Mutating a nanobody against an Amaricoccus DUF1127 protein

The target is a DUF1127 domain-containing protein from Amaricoccus, and the sequence here may be just one domain of it. The binder is a nanobody, a single antibody domain with three binding loops, CDR1, CDR2 and CDR3. None of these binders has been made or tested, so all structures and binding outcomes are predictions.

Target sequence: MAHIISFPASAPSLGLVDRVKKLFADLRLYQATVRELSDLSDRELADLGISRSSIRDIARQSVYAA

Starting nanobody: QVQLVESGGGLVQAGGSLRLSCAASGSIGSGNINGWYRQAPGKQRELVAAILIRVLLKYADSVKGRFTLSRDNAKNTVYLQMNSLKPEDTAVYYCNVKGRDSYWGQGTQVTVSS

The predicted pose of the binder on its target:
Amino acid sequence: MAHIISFPASAPSLGLVDRVKKLFADLRLYQATVRELSDLSDRELADLGISRSSIRDIARQSVYAA
Amino acid sequence: QVQLVESGGGLVQAGGSLRLSCAASGSIGSGNINGWYRQAPGKQRELVAAILIRVLLKYADSVKGRFTLSRDNAKNTVYLQMNSLKPEDTAVYYCNVKGRDSYWGQGTQVTVSS
């Protein structure tokens, strides 16, 4: 039996289902961001001040805001 | 299918401020880099500032401390706040989105008089 837990406010008072949906949405955004950064040319990355070794860290910071 | 629309350019006296906006008309994919470039007469186009989602990636050295790039993800719009403008900031400013596809705006003229 599945329960839908309703709540009266927005984030950070999201219900369990909404928190799980946000987790997957954030993961998809992270993966897309890594892909987009990885597809940039060496020249484009250099112009932006990004090394290829920092791509995952930058993507993580961008998506998870911490 | 995506068009970038710049606004906020114009003529301003040295020391003044302008705020450029770039709004996307259409669907842009996730994880794209928004940037501002500028091109002065007789010069090559140069990166001014770039942002990924909410993370500032880079400012050109010549604008650090004076320009601030920000993004409103809900409006799919980026802003370039330009303070303490100098005559050497005179250029056409172009909005750019880099990702799976690359898009450029038509450009907006910024002229800084002494």

The site is mostly helical. It includes the target's hydrophobic Leu29, Leu37 and Leu48, polar Thr33 and Ser62, and acidic Glu36 and Glu44, with Leu40 and Ile50 in loops. Numbering runs sequentially along each chain, without an antibody numbering scheme.

Each variant mutates the nanobody and is compared with the baseline, the best design so far.

What happens when isoleucine 33 goes to threonine and glycine 99 to proline? Ile33, in CDR1, rests against the target's Leu37 and Leu48, while Gly99, in CDR3, grazes its Glu36.

Result: The variant scores below the baseline and cannot be placed reliably on the target. Threonine may suit the leucines poorly, or proline may constrain CDR3, but the two effects cannot be separated.

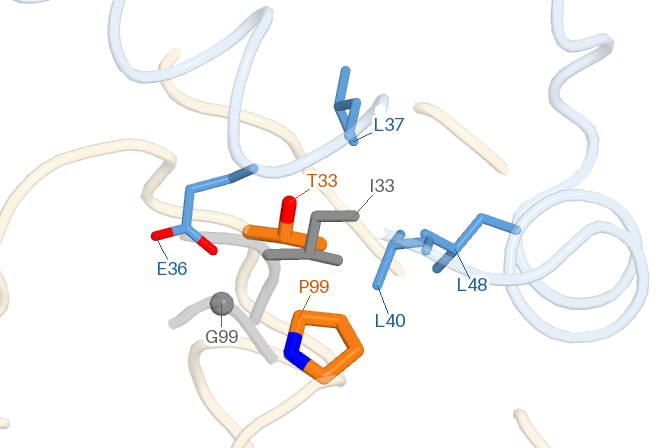
Isoleucine 33 to threonine and glycine 99 to proline near the target's Glu36, Leu37, Leu40 and Leu48, with old side chains gray, new ones orange and target residues blue. Throughout, dashed lines are the polar contacts of just the one model drawn; a bond that most other predictions lack is treated as absent in the text.

How does CDR2 respond to isoleucine 53 to threonine and valine 55 to leucine? Ile53 contacts the target's Leu29 and Ser62, and Val55 its Gln61 and Ser62.

Result: Computed binding is about level, and the baseline stays. Thr53 keeps only the target's Ser62, while Leu55 meets its Ile58 and Ser62. The longer leucine may make up for what threonine gives away.

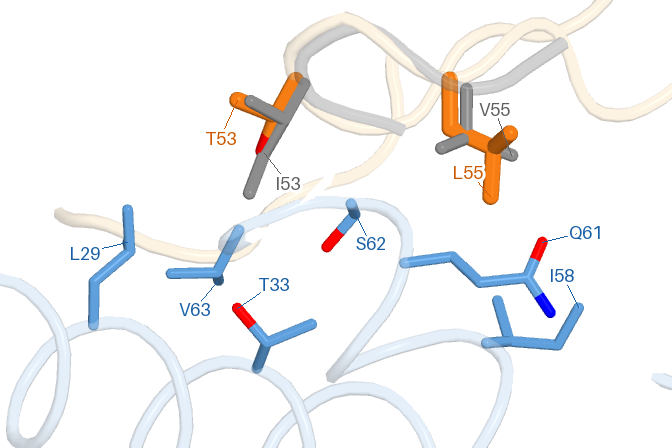
Isoleucine 53 to threonine and valine 55 to leucine, with the target's Leu29, Thr33, Ile58 and Gln61 to Val63.

What comes of glycine 31 to alanine with glycine 99 to serine? Gly31, in CDR1, only brushes the target's Leu29, Thr33 and Glu36, and Gly99 skims that same glutamate.

Result: Computed binding goes up, and both mutations enter the baseline. Ala31 settles against the target's Ala32 and Thr33, Ser99 remains marginal, and the binder's Ile33 loses the target's Leu37. Alanine's methyl group plausibly fills a small gap against the helix, although replacing either glycine could also steady a loop.

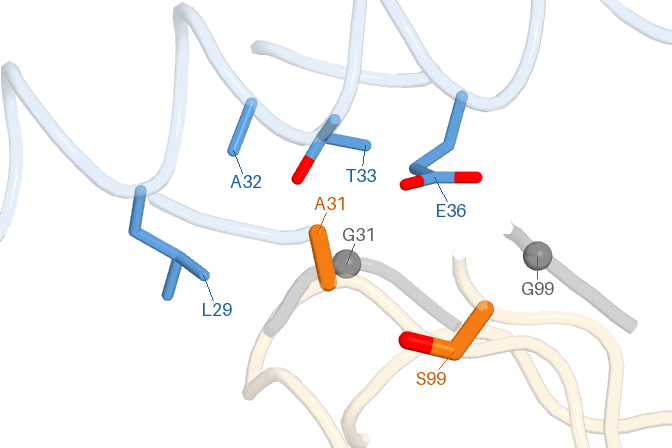
Glycine 31 to alanine and glycine 99 to serine, with the target's Leu29, Ala32, Thr33 and Glu36.

What about isoleucine 53 to valine and leucine 56 to proline, both in CDR2? In this baseline Ile53 lies against the target's Leu29 and Thr33, and Leu56 has no lasting contact.

Result: The variant scores about the same and is not kept. Val53 makes only glancing contacts, and Pro56 stays clear of the target. The binder's Leu57 gains the target's Leu48, while its Lys58 loses a hydrogen bond to the backbone of the target's Asp47, so the changes may offset each other.

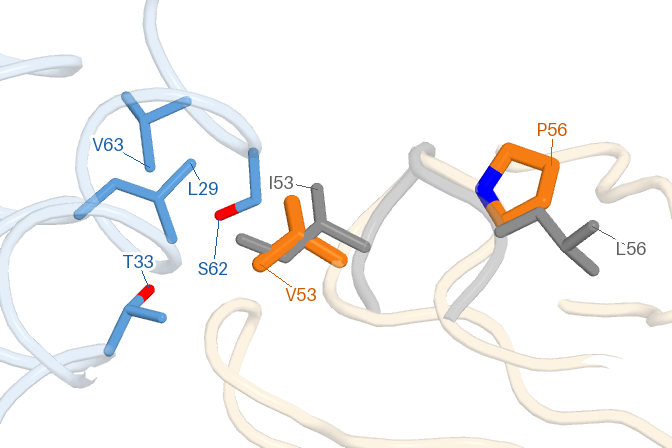
Isoleucine 53 to valine and leucine 56 to proline, with the target's Leu29, Thr33, Ser62 and Val63.

How do serine 30 to isoleucine, arginine 54 to histidine and aspartate 101 to glycine fare together? Ser30, in CDR1, grazes the target's Leu29. Arg54, in CDR2, touches the target's Val63 and hydrogen-bonds to its backbone. Asp101, in CDR3, has no steady partner.

Result: This variant scores above the baseline and replaces it. Ile30 lies on the target's Leu29 and Ala32, while His54 and Gly101 make no steady contact. The binder's Leu57 and Lys98 gain the target's Leu48 and Leu40, respectively. Covering a hydrophobic patch with isoleucine is a likely benefit, but the credit belongs to the set.

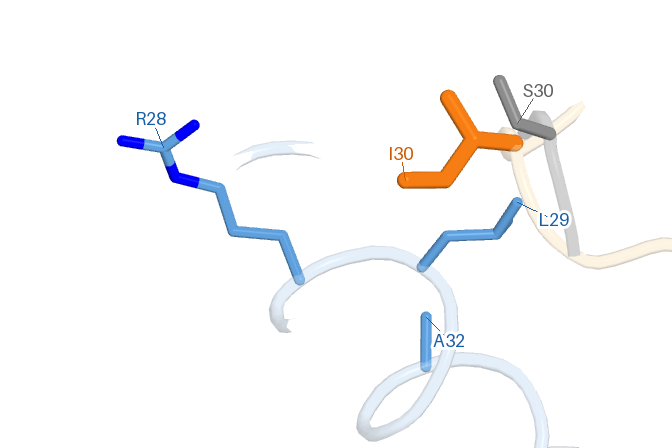
Serine 30 to isoleucine, with the target's Arg28, Leu29 and Ala32.

What if CDR2 takes isoleucine 53 to phenylalanine, valine 55 to glycine and lysine 58 to serine? The old residues rest on the target's Leu29, Ser62 and Leu48, in that order.

Result: Computed binding goes down, so the baseline stands. Ser58 touches the target's Leu48 and hydrogen-bonds to its backbone, but Phe53 and Gly55 lose contact. The binder's Leu52 also leaves the target's Thr33 and Ser62. The new hydrogen bond and a few fresh contacts elsewhere apparently cannot repay the lost packing.

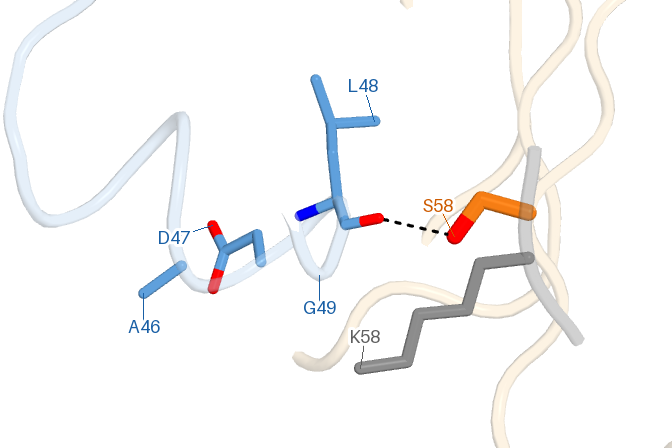
Lysine 58 to serine, with the target's Ala46, Asp47, Leu48 and Gly49.

What follows from isoleucine 30 to leucine, isoleucine 53 to lysine and serine 102 to alanine? Both isoleucines contact the target's Leu29, and Ile30 also covers its Ala32. Ser102, in CDR3, skims the target's Glu44.

Result: The variant scores below the baseline and is dropped. Leu30 keeps the target's Leu29 but misses Ala32, Lys53 reaches its Leu29 and Ser62, and Ala102 has no partner. Despite some gains elsewhere, leucine's different branching or a charge beside the hydrophobic patch may be costly.

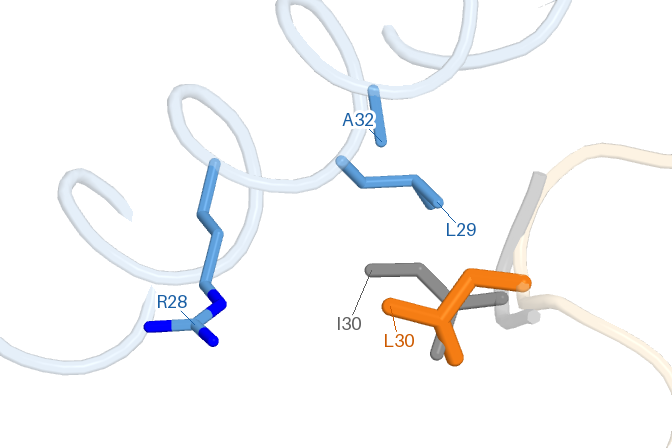
Isoleucine 30 to leucine, with the target's Arg28, Leu29 and Ala32.

How does lysine 58 to isoleucine do alongside arginine 100 to histidine? Lys58 leans on the target's Leu48, and Arg100, in CDR3, uses its backbone to hydrogen-bond to the target's Glu36.

Result: Computed binding goes down, and neither mutation is kept. Ile58 of the binder contacts the target's Leu48 and Ile50, but His100 loses the hydrogen bond. The binder's Leu52 trades the target's Thr33 and Ser62 for Leu37. A good local hydrophobic match may be outweighed by these other changes.

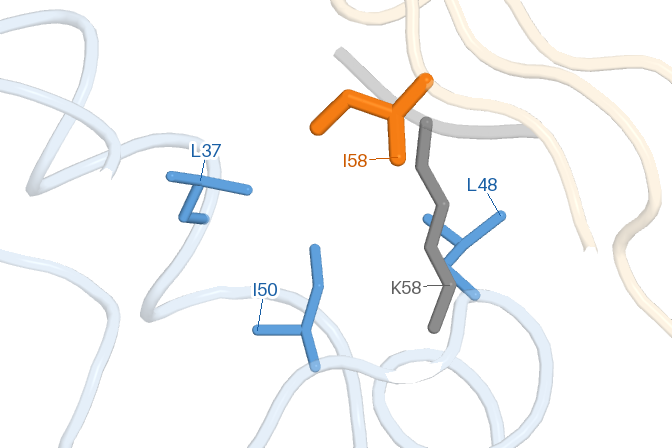
Lysine 58 to isoleucine, with the target's Leu37, Leu48 and Ile50 and the old binder overlaid on the new pose.

What is the effect of alanine 50 to isoleucine with serine 99 to asparagine? Ala50, in CDR2, just reaches the target's Leu48, and Ser99 just reaches its Glu36.

Result: The variant scores far below the baseline and is discarded, with no dependable bound structure. Both side chains grow, so crowding is possible, but there are no contacts to confirm it.

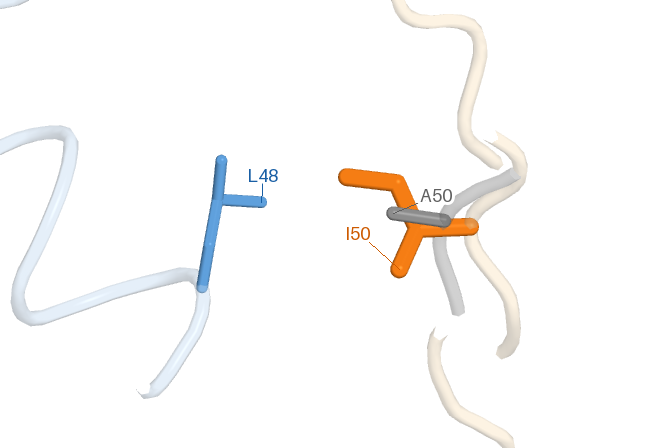
Alanine 50 to isoleucine, with the target's Leu48.

Where do leucine 52 to asparagine and lysine 58 to histidine lead? These CDR2 residues meet different parts of the target: Leu52 its Thr33 and Ser62, and Lys58 its Leu48.

Result: Computed binding goes down sharply, the placement is uncertain, and the baseline remains. A polar amide may be a poor substitute for leucine's nonpolar surface, though histidine could be responsible too.

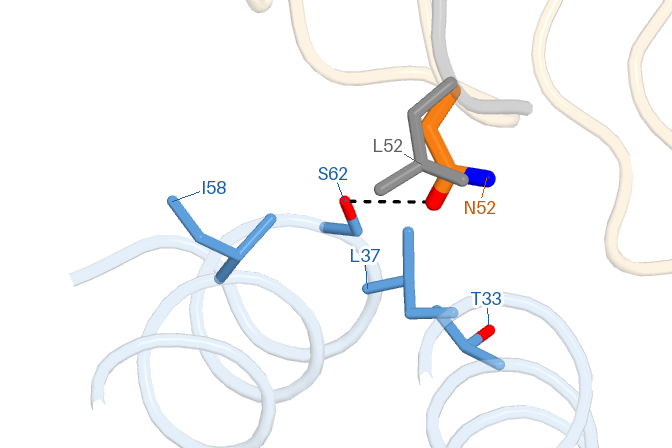
Leucine 52 to asparagine, with the target's Thr33, Leu37, Ile58 and Ser62.

What happens when valine 55 to leucine is paired with serine 102 to alanine? Val55 sits against the target's Ser62, and Ser102 lightly touches its Glu44.

Result: Computed binding hardly moves, and the baseline stays. Leu55 contacts the target's Gln61 and Ser62, while Ala102 has no steady contact. Position 55 seems to have room for a larger aliphatic group. Since Ala102 is tolerated here, the earlier loss in its company more likely comes from Leu30 or Lys53.

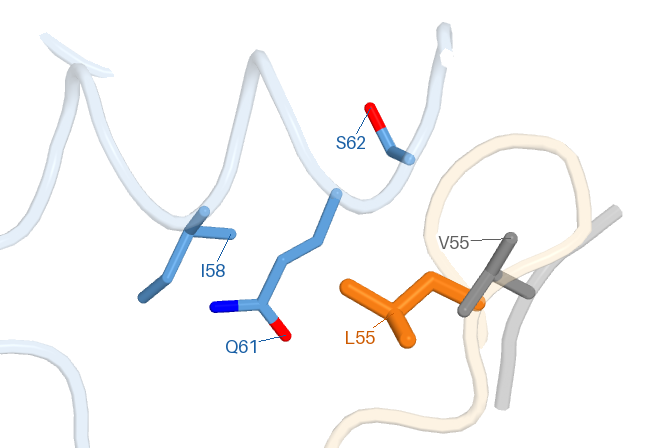
Valine 55 to leucine, with the target's Ile58, Gln61 and Ser62.

What does isoleucine 53 to valine do alone? Ile53 currently rests on the target's Leu29.

Result: The variant scores level with the baseline and is not adopted. Val53 keeps that contact, and the binder's Ile30 adds the target's Arg28. Isoleucine's extra carbon appears dispensable here.

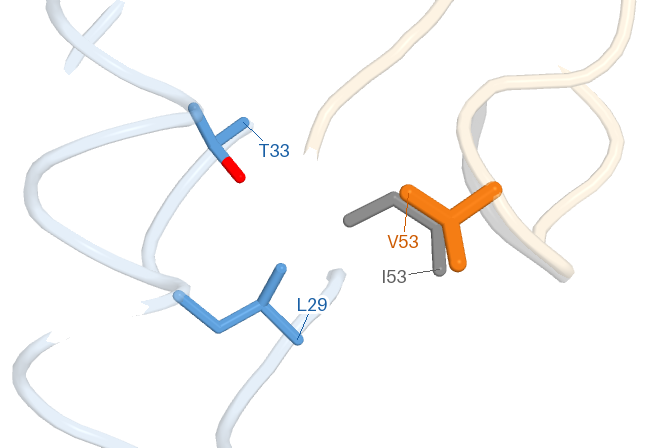
Isoleucine 53 to valine, with the target's Leu29 and Thr33.

How about isoleucine 30 to glycine, alanine 50 to valine and serine 99 to aspartate? Ile30 covers the target's Leu29 and Ala32, while Ala50 and Ser99 graze its Leu48 and Glu36.

Result: Computed binding goes down a long way, and the variant is dropped. Gly30 scarcely reaches the target's Leu29, and Asp99 puts a negative charge near its Glu36. Val50 contacts the target's Leu48, but the binder's Leu47 and Leu57 both lose it. Lost packing, charge repulsion and crowding could each contribute.

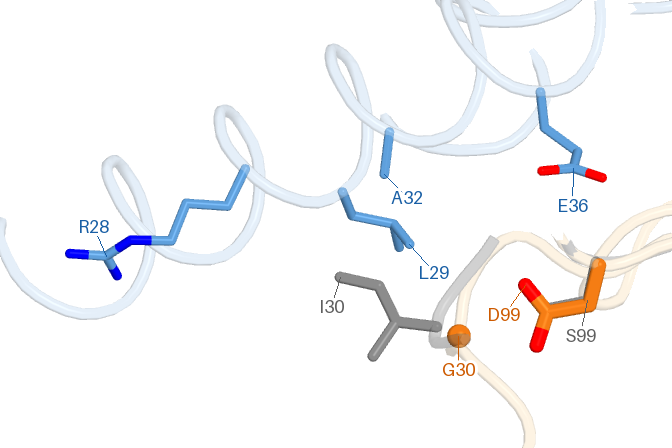
Isoleucine 30 to glycine and serine 99 to aspartate, with the target's Arg28, Leu29, Ala32 and Glu36.

What comes of leucine 52 to isoleucine with arginine 100 to glycine? Leu52 spans the target's Thr33 and Ser62, and the backbone of Arg100 hydrogen-bonds to its Glu36.

Result: The variant scores below the baseline, which stays. Ile52 contacts the target's Thr33 and Leu37 but misses Ser62. Gly100 keeps the backbone bond, so the cost may lie in the altered packing, a looser CDR3 or the removal of a positive charge near acidic target residues.

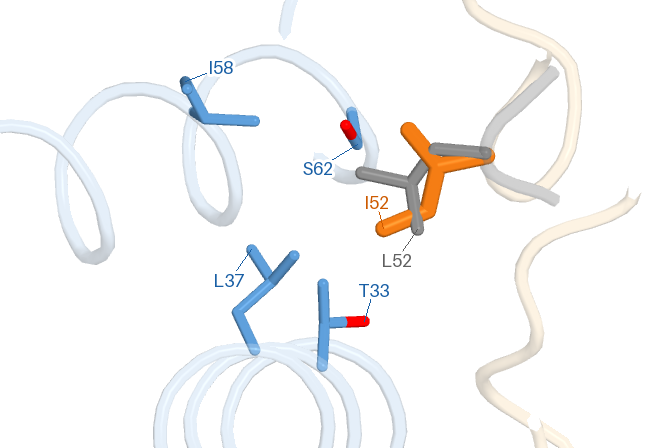
Leucine 52 to isoleucine, with the target's Thr33, Leu37, Ile58 and Ser62.

What does valine 55 to glycine do by itself? Val55 lies against the target's Ser62.

Result: Computed binding goes down steeply, so valine stays. Gly55 makes no steady contact and the binder shifts. Its Ile30 loses the target's Ala32, and its Ala31 and Leu52 lose the target's Thr33, although His54 and Leu56 find new contacts. With leucine tolerated here, an aliphatic side chain probably helps hold CDR2 and the binder in position.

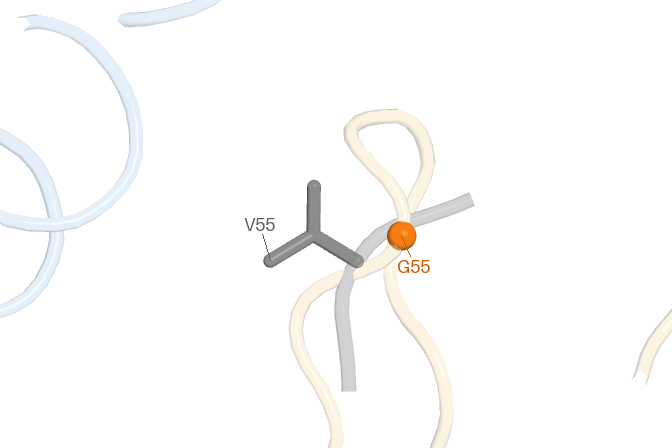
Valine 55 to glycine, with the old binder overlaid on the new pose and no target residue near enough to draw.

How does asparagine 34 to tryptophan fare? Asn34, in CDR1, has no steady contact with the target.

Result: The variant scores above the baseline and takes its place. Trp34 makes no steady target contact either, though the binder's Ile30 gains the target's Arg28. That contact also appears with Val53, without benefit, so the contacts do not explain the gain. Tryptophan may support the loop from within the nanobody.

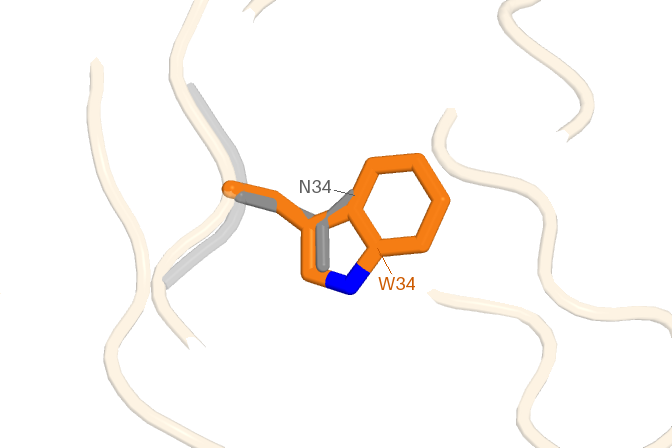
Asparagine 34 to tryptophan, with no target residue near enough to draw.

This variant is the best overall, carrying Ile30, Ala31, Trp34, His54, Ser99 and Gly101. It scores far above the starting nanobody, and its interface is predicted with confidence.

Final nanobody: QVQLVESGGGLVQAGGSLRLSCAASGSIGIANIWGWYRQAPGKQRELVAAILIHVLLKYADSVKGRFTLSRDNAKNTVYLQMNSLKPEDTAVYYCNVKSRGSYWGQGTQVTVSS

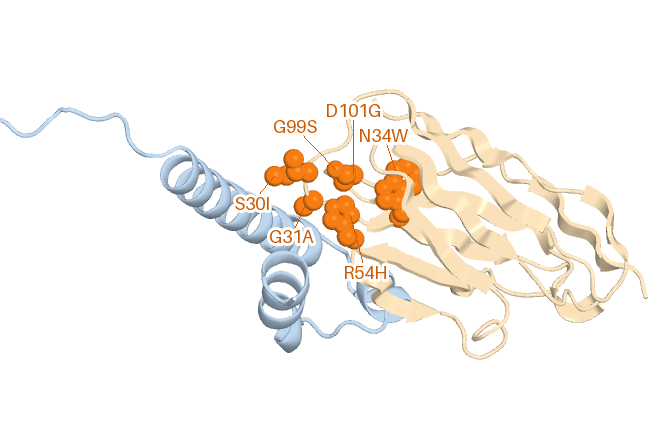
The final complex, with the target pale blue, the binder pale orange and side chains that differ from the start as orange spheres.

The predictions favor a mostly nonpolar binding surface. In CDR1, they favor isoleucine at 30 and a small alanine at 31 against the target's helix from Arg28 to Glu36, with tryptophan at 34 helping indirectly. In CDR2, they favor leucine at 52 across the target's Thr33 and Ser62, isoleucine or valine at 53 on its Leu29, and valine or leucine at 55 beside its Ser62.

The binder's Ile33, framework Leu47 and Lys58 cover the target's Leu48, and its Leu57 meets the target's Ile50. In CDR3, Lys98 lies against the target's Leu40 and Glu44, while the backbone of Arg100 bonds to its Glu36.

The clearest thing to avoid is glycine at binder position 55. The predictions also lean against glycine at 30, polar replacements at 33 and 52, larger residues at 50, proline, asparagine or aspartate at 99, and replacing Lys58 or Arg100. These mutations appear only in combinations, so their individual costs remain uncertain.